# Substitutions in a minibinder against Staphylococcus aureus SecA2

A surface that mixes aromatic and aliphatic side chains with charged ones poses a chemical problem: a binder must cover the nonpolar patches without burying polar groups that have no partner. Our target, from the protein export ATPase SecA2 of Staphylococcus aureus, presents such a surface across several helices and an exposed strand.

Target sequence: MLSSIFIKNLSFQFNKDVACVNFKDKQAVVTFLLEQFEKQVALNRKNMQSAYYYNIFVQKVFLKAIDSCWLEQVDYLQQLKASVNQRQNGQRNAIFEYHRVALDSFEVMTRNIKKRMVKNICQSMITFDKEGMPVIHFP

The binder has 91 residues, forming a short strand and three helices.

Starting sequence: AFLVEVLDDDDLPEEYDIVKKRFRRRAKRFLRAFRDIDDDDFDDFAEVPDEFYEELMKQLDNINLGDNVDDDLIQIFKEFADDFVDDIVED

Predicted complex (target, then binder):
């Protein structure tokens, strides 16, 4: 499978393509994106050759996205706490600022999990080893 | 890290438990570090990691996909696409 040009285009080039393709409104763009994603899902089912392996693939994609994003979030919160303690040790304003930033970052992480799940579905490559077992290559 | 995975029907339950244990250990270490600040306002802050841990457990429980794997995928994508289009409009 090609790398997910679909995801790359969602950042910068897709904005340009949306303008060039003259989609009428938000719902038309969402519908177009969903159609492309459904094609990718169908291709993944065909490439896995069994519903059993396909289900495991999806579960591992979700696990990878969740594990990666939560690891980053916990590391970020630890770094943020250290920064607050170092700059304004014992000040209540620093504690309230940490709390606010931490809660805001949680919302960002939730969006990043969804983005990572989509990326892994679209960009993972599947090969088979010598014993015929599927091998997933995450982007 | 998680670059190559050989699919095995016995791996998923074990991998799921490993992720739970890993984040439980990380969350506990995070909470312990904050307790050392010695500030009453940090009681709320110290509980934020537990709330994050509970959310992680919910997300992990939800990946036990049922017969409608594709429906779950489509729902995740709809949420992603809605957010993505909103970001385009704001730009």
């Amino acid at each position: 499978m090609l790398s997910s040009i679909f995801i790359k285009n969602l950042s910068f080039q897709f904005n340009k393509d949306v303008a060039c393709v003259n989609f009428k409104d938000k719902q038309a763009v969402v519908t177009f994106l969903l159609e492309q994603f459904e094609k990718q899902v169908a291709l993944n089912r065909k490439n896995m050759q069994s519903a059993y392996y396909y289900n495991i693939f999806v579960q591992k994609v979700f696990l990878k996205a969740i594990d990666s994003c939560w690891l980053e979030q916990v590391d970020y919160l630890q770094q943020l706490k250290a920064s607050v303690n170092q700059r304004q040790n014992g000040q209540r304003n620093a504690i309230f600022e940490y709390h606010r930033v931490a809660l805001d970052s949680f919302e960002v992480m939730t969006r990043n999990i969804k983005k990572r799940m989509v990326k892994n579905i679209c960009q993972s490559m599947i090969t088979f080893d010598k014993e015929g077992m599927p091998v997933i290559h995450f982007p | 890290a998680f670059l190559v995975e050989v699919l095995d029907d016995d791996d998923l339950p074990e991998e799921y438990d490993i992720v739970k244990k890993r984040f439980r250990r990380r969350a506990k270490r995070f909470l312990r570090a904050f307790r050392d600040i010695d500030d009453d306002d940090f009681d709320d802050f110290a509980e934020v990691p537990d709330e994050f841990y509970e959310e992680l457990m919910k997300q992990l429980d939800n990946i036990n996909l049922g017969d409608n794997v594709d429906d779950d995928l489509i729902q995740i994508f709809k949420e992603f696409a809605d957010d993505f289009v909103d970001d385009i409009v704001e730009d």

All structures and changes in binding described here come from computation, not from measurement. Each variant is made from, and compared with, the parent sequence, meaning the best design so far. Substituted residues always belong to the binder.

## Variant 1: F30→L and V85→Y

F30 in helix 1 touches target L77, and V85 in helix 3 lies against target K26, V29 and V30. With both replaced, predicted affinity increases, and this becomes the parent sequence. L30 meets target L71, while Y85 keeps target K26 and V29 and hydrogen-bonds to the backbone of target F23. That bond may help anchor helix 3, though either substitution could be responsible.

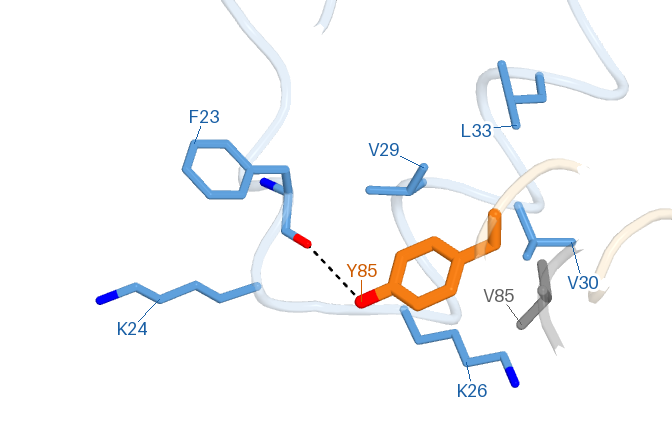
V85→Y beside target F23, K26 and V29, with the old side chain gray, the new one orange and target residues blue. Throughout, dashed lines are the polar contacts of just the one model drawn; the description keeps to bonds found in a majority of the models.

## Variant 2: L3→M, F45→W, D70→E and F80→W

L3 has no stable partner, F45 in helix 2 contacts target K81, I95 and Y98, and in helix 3, D70 bonds with target R45 and Y54 while F80 rests on target K114 and K115. The variant is a poorer predicted binder. It cannot be placed reliably, perhaps because the tryptophans need too much room.

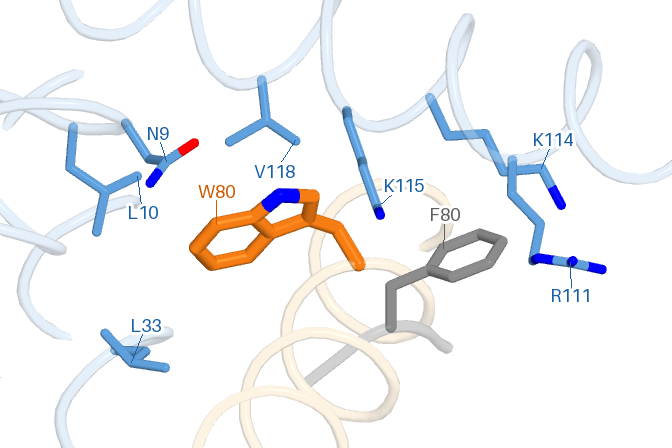
F80→W near target L10, K114 and K115.

## Variant 3: V48→D and F80→W

V48 in helix 2 sits against target Y98 and H99, and F80 against target K114 and K115. Predicted affinity decreases sharply, and no dependable complex emerges. Stripping water from an aspartate at a nonpolar contact is probably costly, although the tryptophan may share the blame.

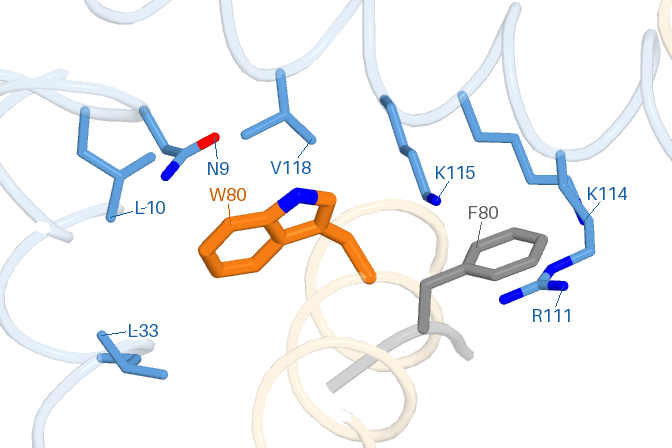
F80→W among target L33, R111, K115 and V118.

## Variant 4: F45→M and I74→V

F45 lies among target K81, I95 and Y98, while I74 in helix 3 touches target F37 and E38. The pair is computed to be strongly unfavorable, leaving the binding geometry uncertain. Both replacements remain hydrophobic, which suggests that size and shape matter at one or both sites.

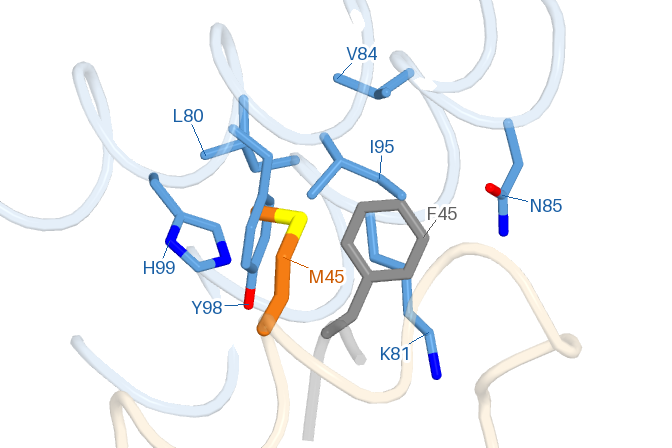
F45→M overlaid on the parent pose, near target K81, I95 and Y98.

## Variant 5: E5→A and F45→Y

E5 in the strand forms a salt bridge with target K64, and F45 contacts target K81, I95 and Y98. These substitutions are expected to reduce affinity. The binder shifts, A5 only grazes target K60, and Y45 moves to target F96. Either the lost charge pair or the displaced ring could account for the decline.

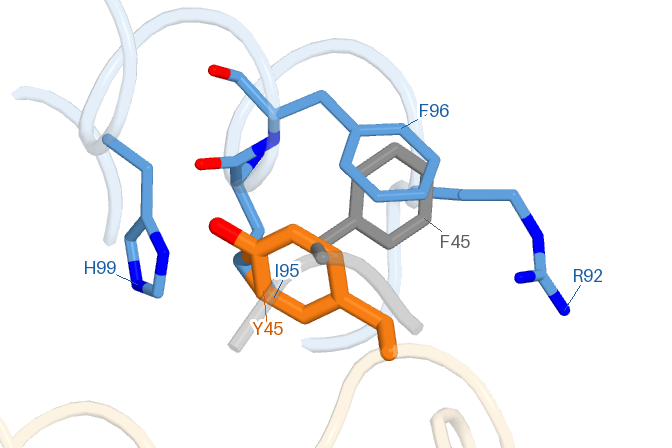
F45→Y near target I95, F96 and H99, with the parent overlaid on the new pose.

## Variant 6: I76→M and F80→Y

In helix 3, I76 touches target K114 and M117, and F80 touches target K114 and K115. Predicted affinity decreases. M76 keeps the same partners, whereas Y80 trades target K115 for R111. The hydroxyl may draw the ring out of place, or flexible methionine may cost more to immobilize.

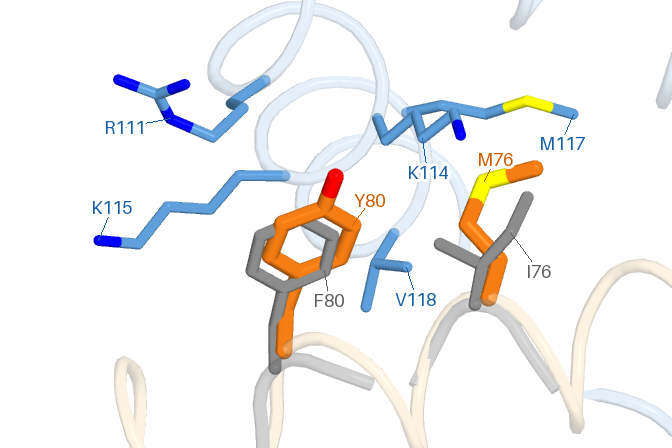
F80→Y and I76→M beside target R111, K114, K115 and M117.

## Variant 7: V48→S and Y85→I

V48 contacts target Y98 and H99, while Y85 bonds to the backbone of target F23. The result is a much poorer predicted binder, with no trustworthy placement. Serine offers less nonpolar surface and the isoleucine side chain cannot hydrogen-bond, so two separate anchors may weaken together.

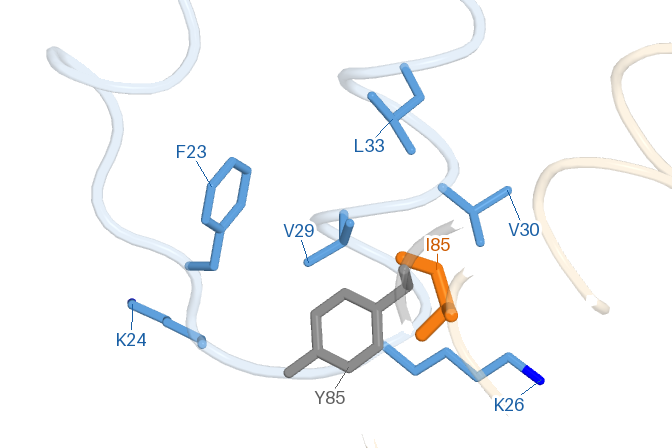
Y85→I near target F23, K26 and V29.

## Variant 8: V6→R, I37→Q, Q59→T and Y85→E

V6 brushes target D67, Q59 brushes target F106 and T110, and loop residue I37 has no regular partner. Only Y85 is well engaged, with target F23, K26 and V29. Predicted affinity decreases greatly, and the complex is poorly defined. Losing the tyrosine is a plausible cause, but it is not isolated here.

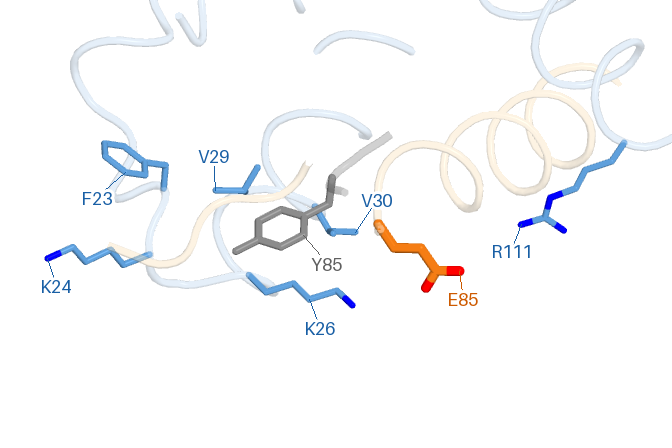
Y85→E overlaid on the parent pose, near target F23, K26 and V29.

## Variant 9: D70→V and I88→V

D70 makes a salt bridge to target R45 and a hydrogen bond to target Y54, while I88 touches target L2. Predicted affinity is essentially unchanged, and the parent sequence stays. V70 still lies against target Y54, and V88 disengages. The lost polar bonds may have been worth little more than their desolvation cost.

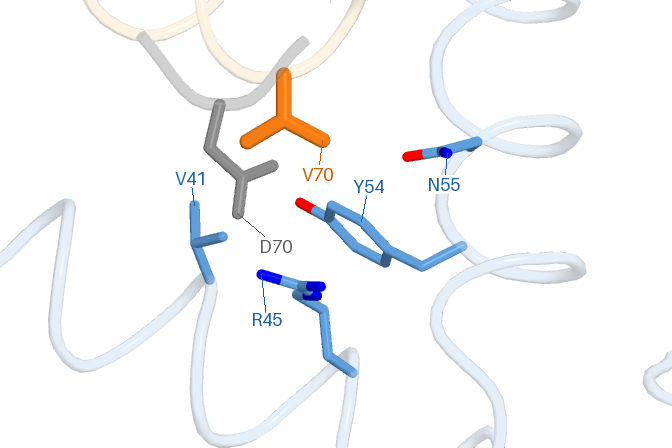
D70→V beside target R45 and Y54.

## Variant 10: L31→S and I37→V

L31 in helix 1 leans on target W70, whereas I37 makes no lasting contact. The combination is computed to be unfavorable. S31 leaves the tryptophan, and V37 only skims target K81. Uncovering part of a large aromatic surface is the likely cost.

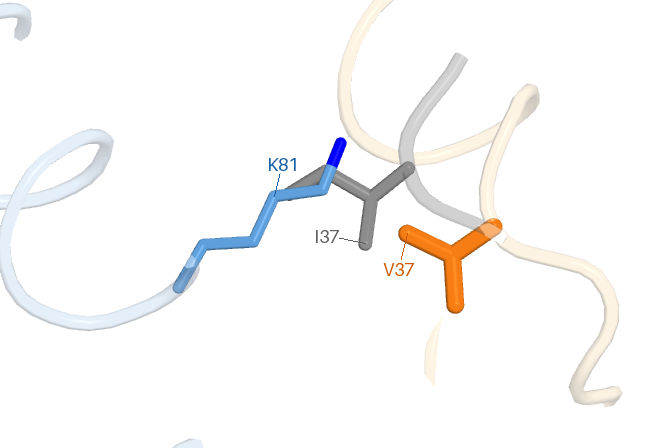
I37→V near target K81, with the parent overlaid on the new pose.

## Variant 11: E5→N, L7→I, F52→Q and Y85→L

E5 pairs with target K64, L7 touches target K60, and Y85 bonds to the backbone of target F23. F52 in helix 2 contacts target W70, L77, A102, L103 and F106. This is a poorer predicted binder. With four contact sites altered and no reliable structure, the cause cannot be assigned.

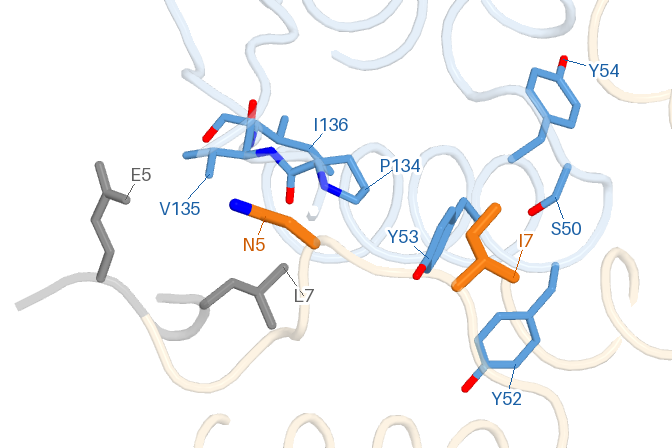
L7→I and E5→N overlaid on the parent pose, near target Y53, P134 and I136.

## Variant 12: V48→I and L60→F

In helix 2, V48 meets target Y98 and H99, and L60 just reaches target L63 and I66. Enlarging both is expected to reduce affinity. F60 covers target F62, L63 and I66, but I48 moves to target L103, and binder F52 loses target W70 and L77. Added bulk seems to improve one contact at the expense of others along the helix.

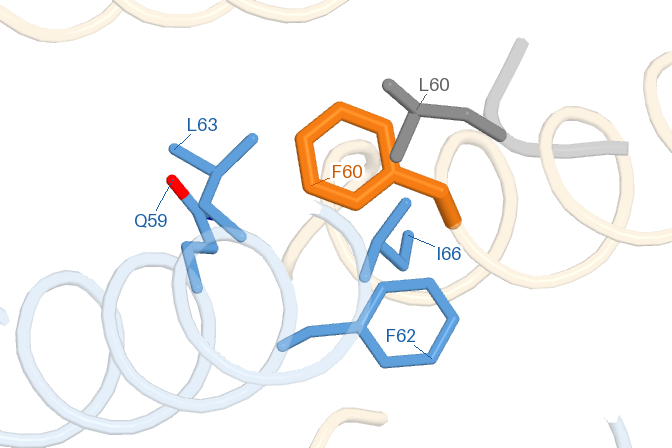
L60→F beside target F62, L63 and I66.

## Variant 13: D9→I and P13→D

Early in helix 1, D9 has no consistent partner and P13 touches target Y52. Predicted affinity decreases. I9 gains target Y52, I56 and P134, while D13 makes no stable contact. The new packing does not explain this outcome, though losing proline's contact or its backbone constraint might.

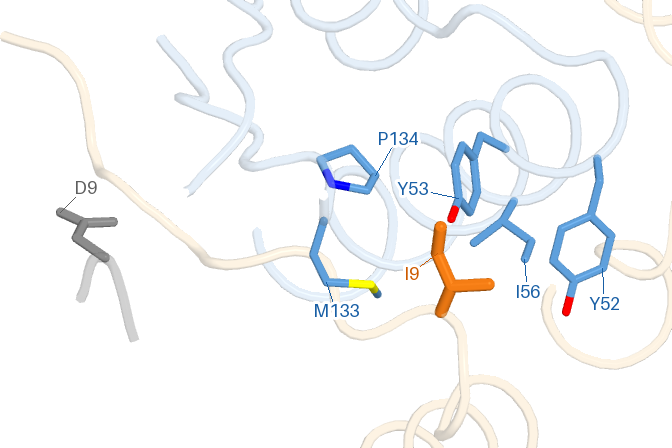
D9→I near target Y52, I56 and P134, with the parent overlaid on the new pose.

## Variant 14: F23→S and F52→Q

Binder F23 in helix 1 covers target L63, I66 and D67, and F52 occupies the patch around target W70 and F106. Replacing both is computed to be unfavorable, and the binder's position becomes uncertain. Removing two rings may sacrifice too much nonpolar contact in this parent sequence.

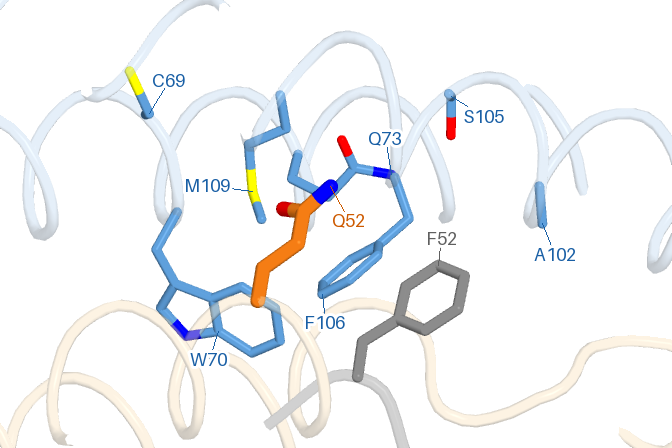
F52→Q overlaid on the parent pose, near target W70, Q73 and F106.

## Variant 15: E5→Y and L65→Q

E5 pairs with target K64, and loop residue L65 lies against target Q59 and F62. Predicted affinity holds about level, so neither substitution is kept. In a shifted pose, Y5 touches target F138 and makes a backbone hydrogen bond with target I136, while Q65 disengages. Gains and losses appear to cancel.

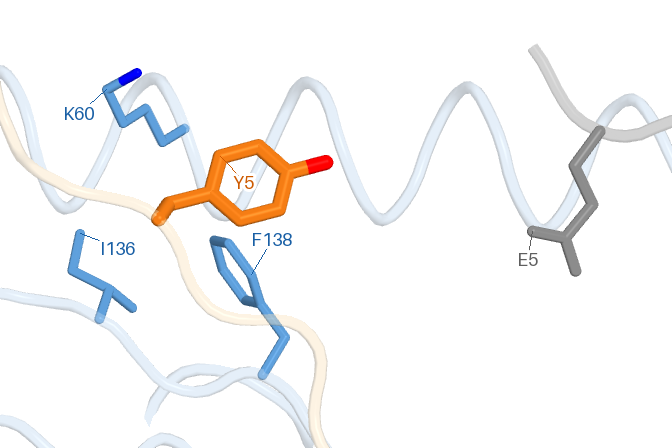
E5→Y near target K60, I136 and F138, with the parent overlaid on the new pose.

## Variant 16: I37→E and F52→Q

I37 lacks a fixed partner, and F52 contacts target W70, L77, A102, L103 and F106. The variant is a much better predicted binder and becomes the parent sequence. Q52 retains target W70 and F106 and adds hydrogen bonds to target Q73 and the backbone of target A102. E37 makes no stable contact.

Glutamine seems to satisfy polar groups that a phenyl ring cannot, and glutamate may suit an exposed loop. Yet F52→Q also appears in variants 11 and 14, both poorer predicted binders, so its value probably depends on the accompanying substitutions.

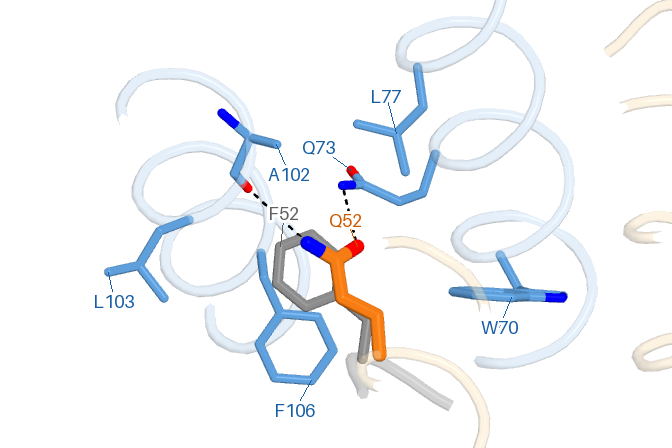
F52→Q among target W70, Q73, A102 and F106.

## Variant 17: Q52→R and F77→W

Q52 hydrogen-bonds to target Q73 and A102, while F77 in helix 3 nestles among target L33, L34, F37 and V118. A large decrease in predicted affinity follows. The binder shifts, R52 forms salt bridges with target D104 and E107, and W77 exchanges target L33 for C122. The new charge pairs apparently cannot offset the lost glutamine bonds, the bulkier ring, or both.

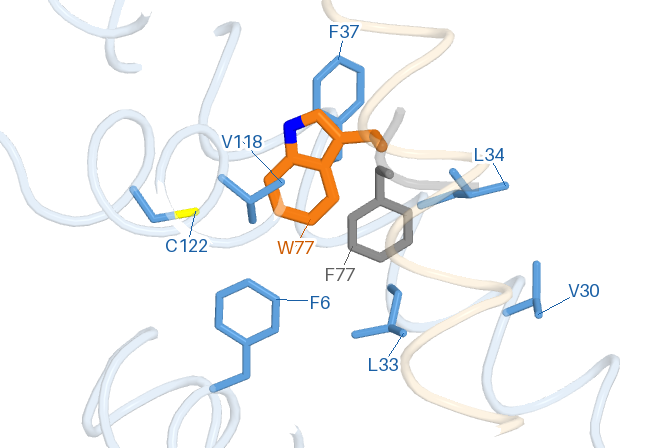
F77→W among target L34, F37, V118 and C122.

## Variant 18: V4→D and V19→L

V4 in the strand grazes target K64 and L71, and V19 in helix 1 touches target L63. The pair is computed to be roughly neutral, and the parent sequence stays. D4 finds no partner, while L19 reaches target K60 as well as L63. These small changes probably bury little additional surface.

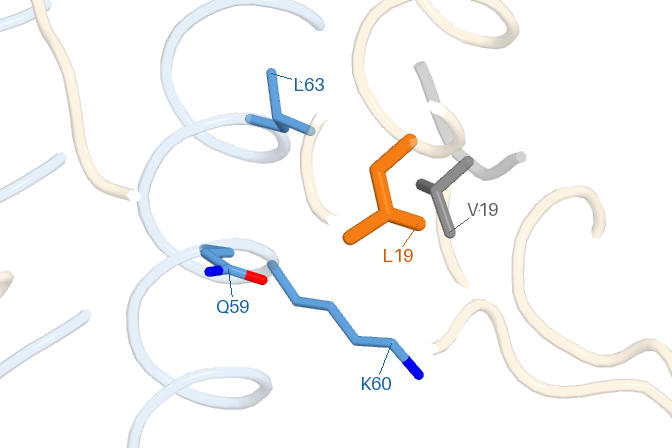
V19→L near target K60 and L63, with the parent overlaid on the new pose.

## Variant 19: F23→S, D87→E, I88→V and V89→M

Binder F23 covers target L63, I66 and D67. In helix 3, D87 is unpaired, I88 now touches target F23 and L33, and V89 brushes target F23. Together, the substitutions are expected to enhance affinity, and all are kept.

The pose shifts: S23 contacts target W70, with a backbone hydrogen bond, and E87 forms a salt bridge with target K115, perhaps through its longer reach. V88 and M89 touch the target only lightly, while binder L3 pairs with the backbone of target F138. Since F23→S also occurs in variant 14, the benefit may lie in the overall rearrangement.

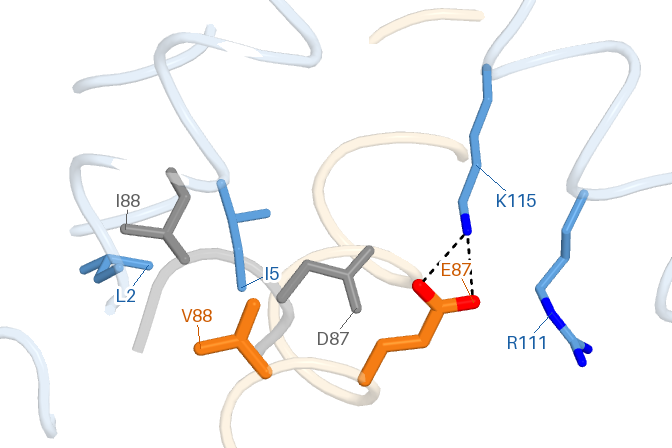
I88→V and D87→E near target L2, I5 and K115, with the parent overlaid on the new pose.

## The resulting design

Variant 19 is the best design overall and a much better predicted binder than the start. It carries F23→S, F30→L, I37→E, F52→Q, V85→Y, D87→E, I88→V and V89→M. In this complex, E37 pairs with target K81, and Y85 bonds to the backbone of target K24.

Final sequence: AFLVEVLDDDDLPEEYDIVKKRSRRRAKRLLRAFRDEDDDDFDDFAEVPDEQYEELMKQLDNINLGDNVDDDLIQIFKEFADDFYDEVMED

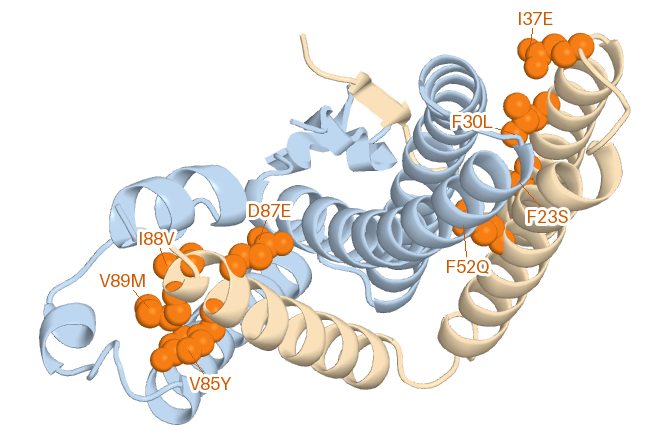
The final complex, with the target pale blue, the binder pale orange and side chains that differ from the start as orange spheres.

## What this target wants from a binder

The predictions favor closely fitted nonpolar side chains: binder F45 against target I95 and Y98, V48 against target Y98 and H99, F77 among target L33, F37 and V118, and F80 along target K115. Leucine at binder position 31 also appears worth keeping.

They also favor side chains that both pack and hydrogen-bond, namely glutamine at binder position 52, beside target W70 and Q73, and tyrosine at position 85. Around these, the binder strand pairs with the target backbone from P134 to F138, and acidic binder residues 37 and 87 meet target K81 and K115. The salt bridge at binder position 70 seems more dispensable.

The predictions disfavor larger rings at binder positions 45, 77 and 80, removal of the ring at 45 or 85, polar or bulkier residues at 48, and arginine at 52. Every variant combines substitutions, so each preference is an inference that may change with the surrounding sequence.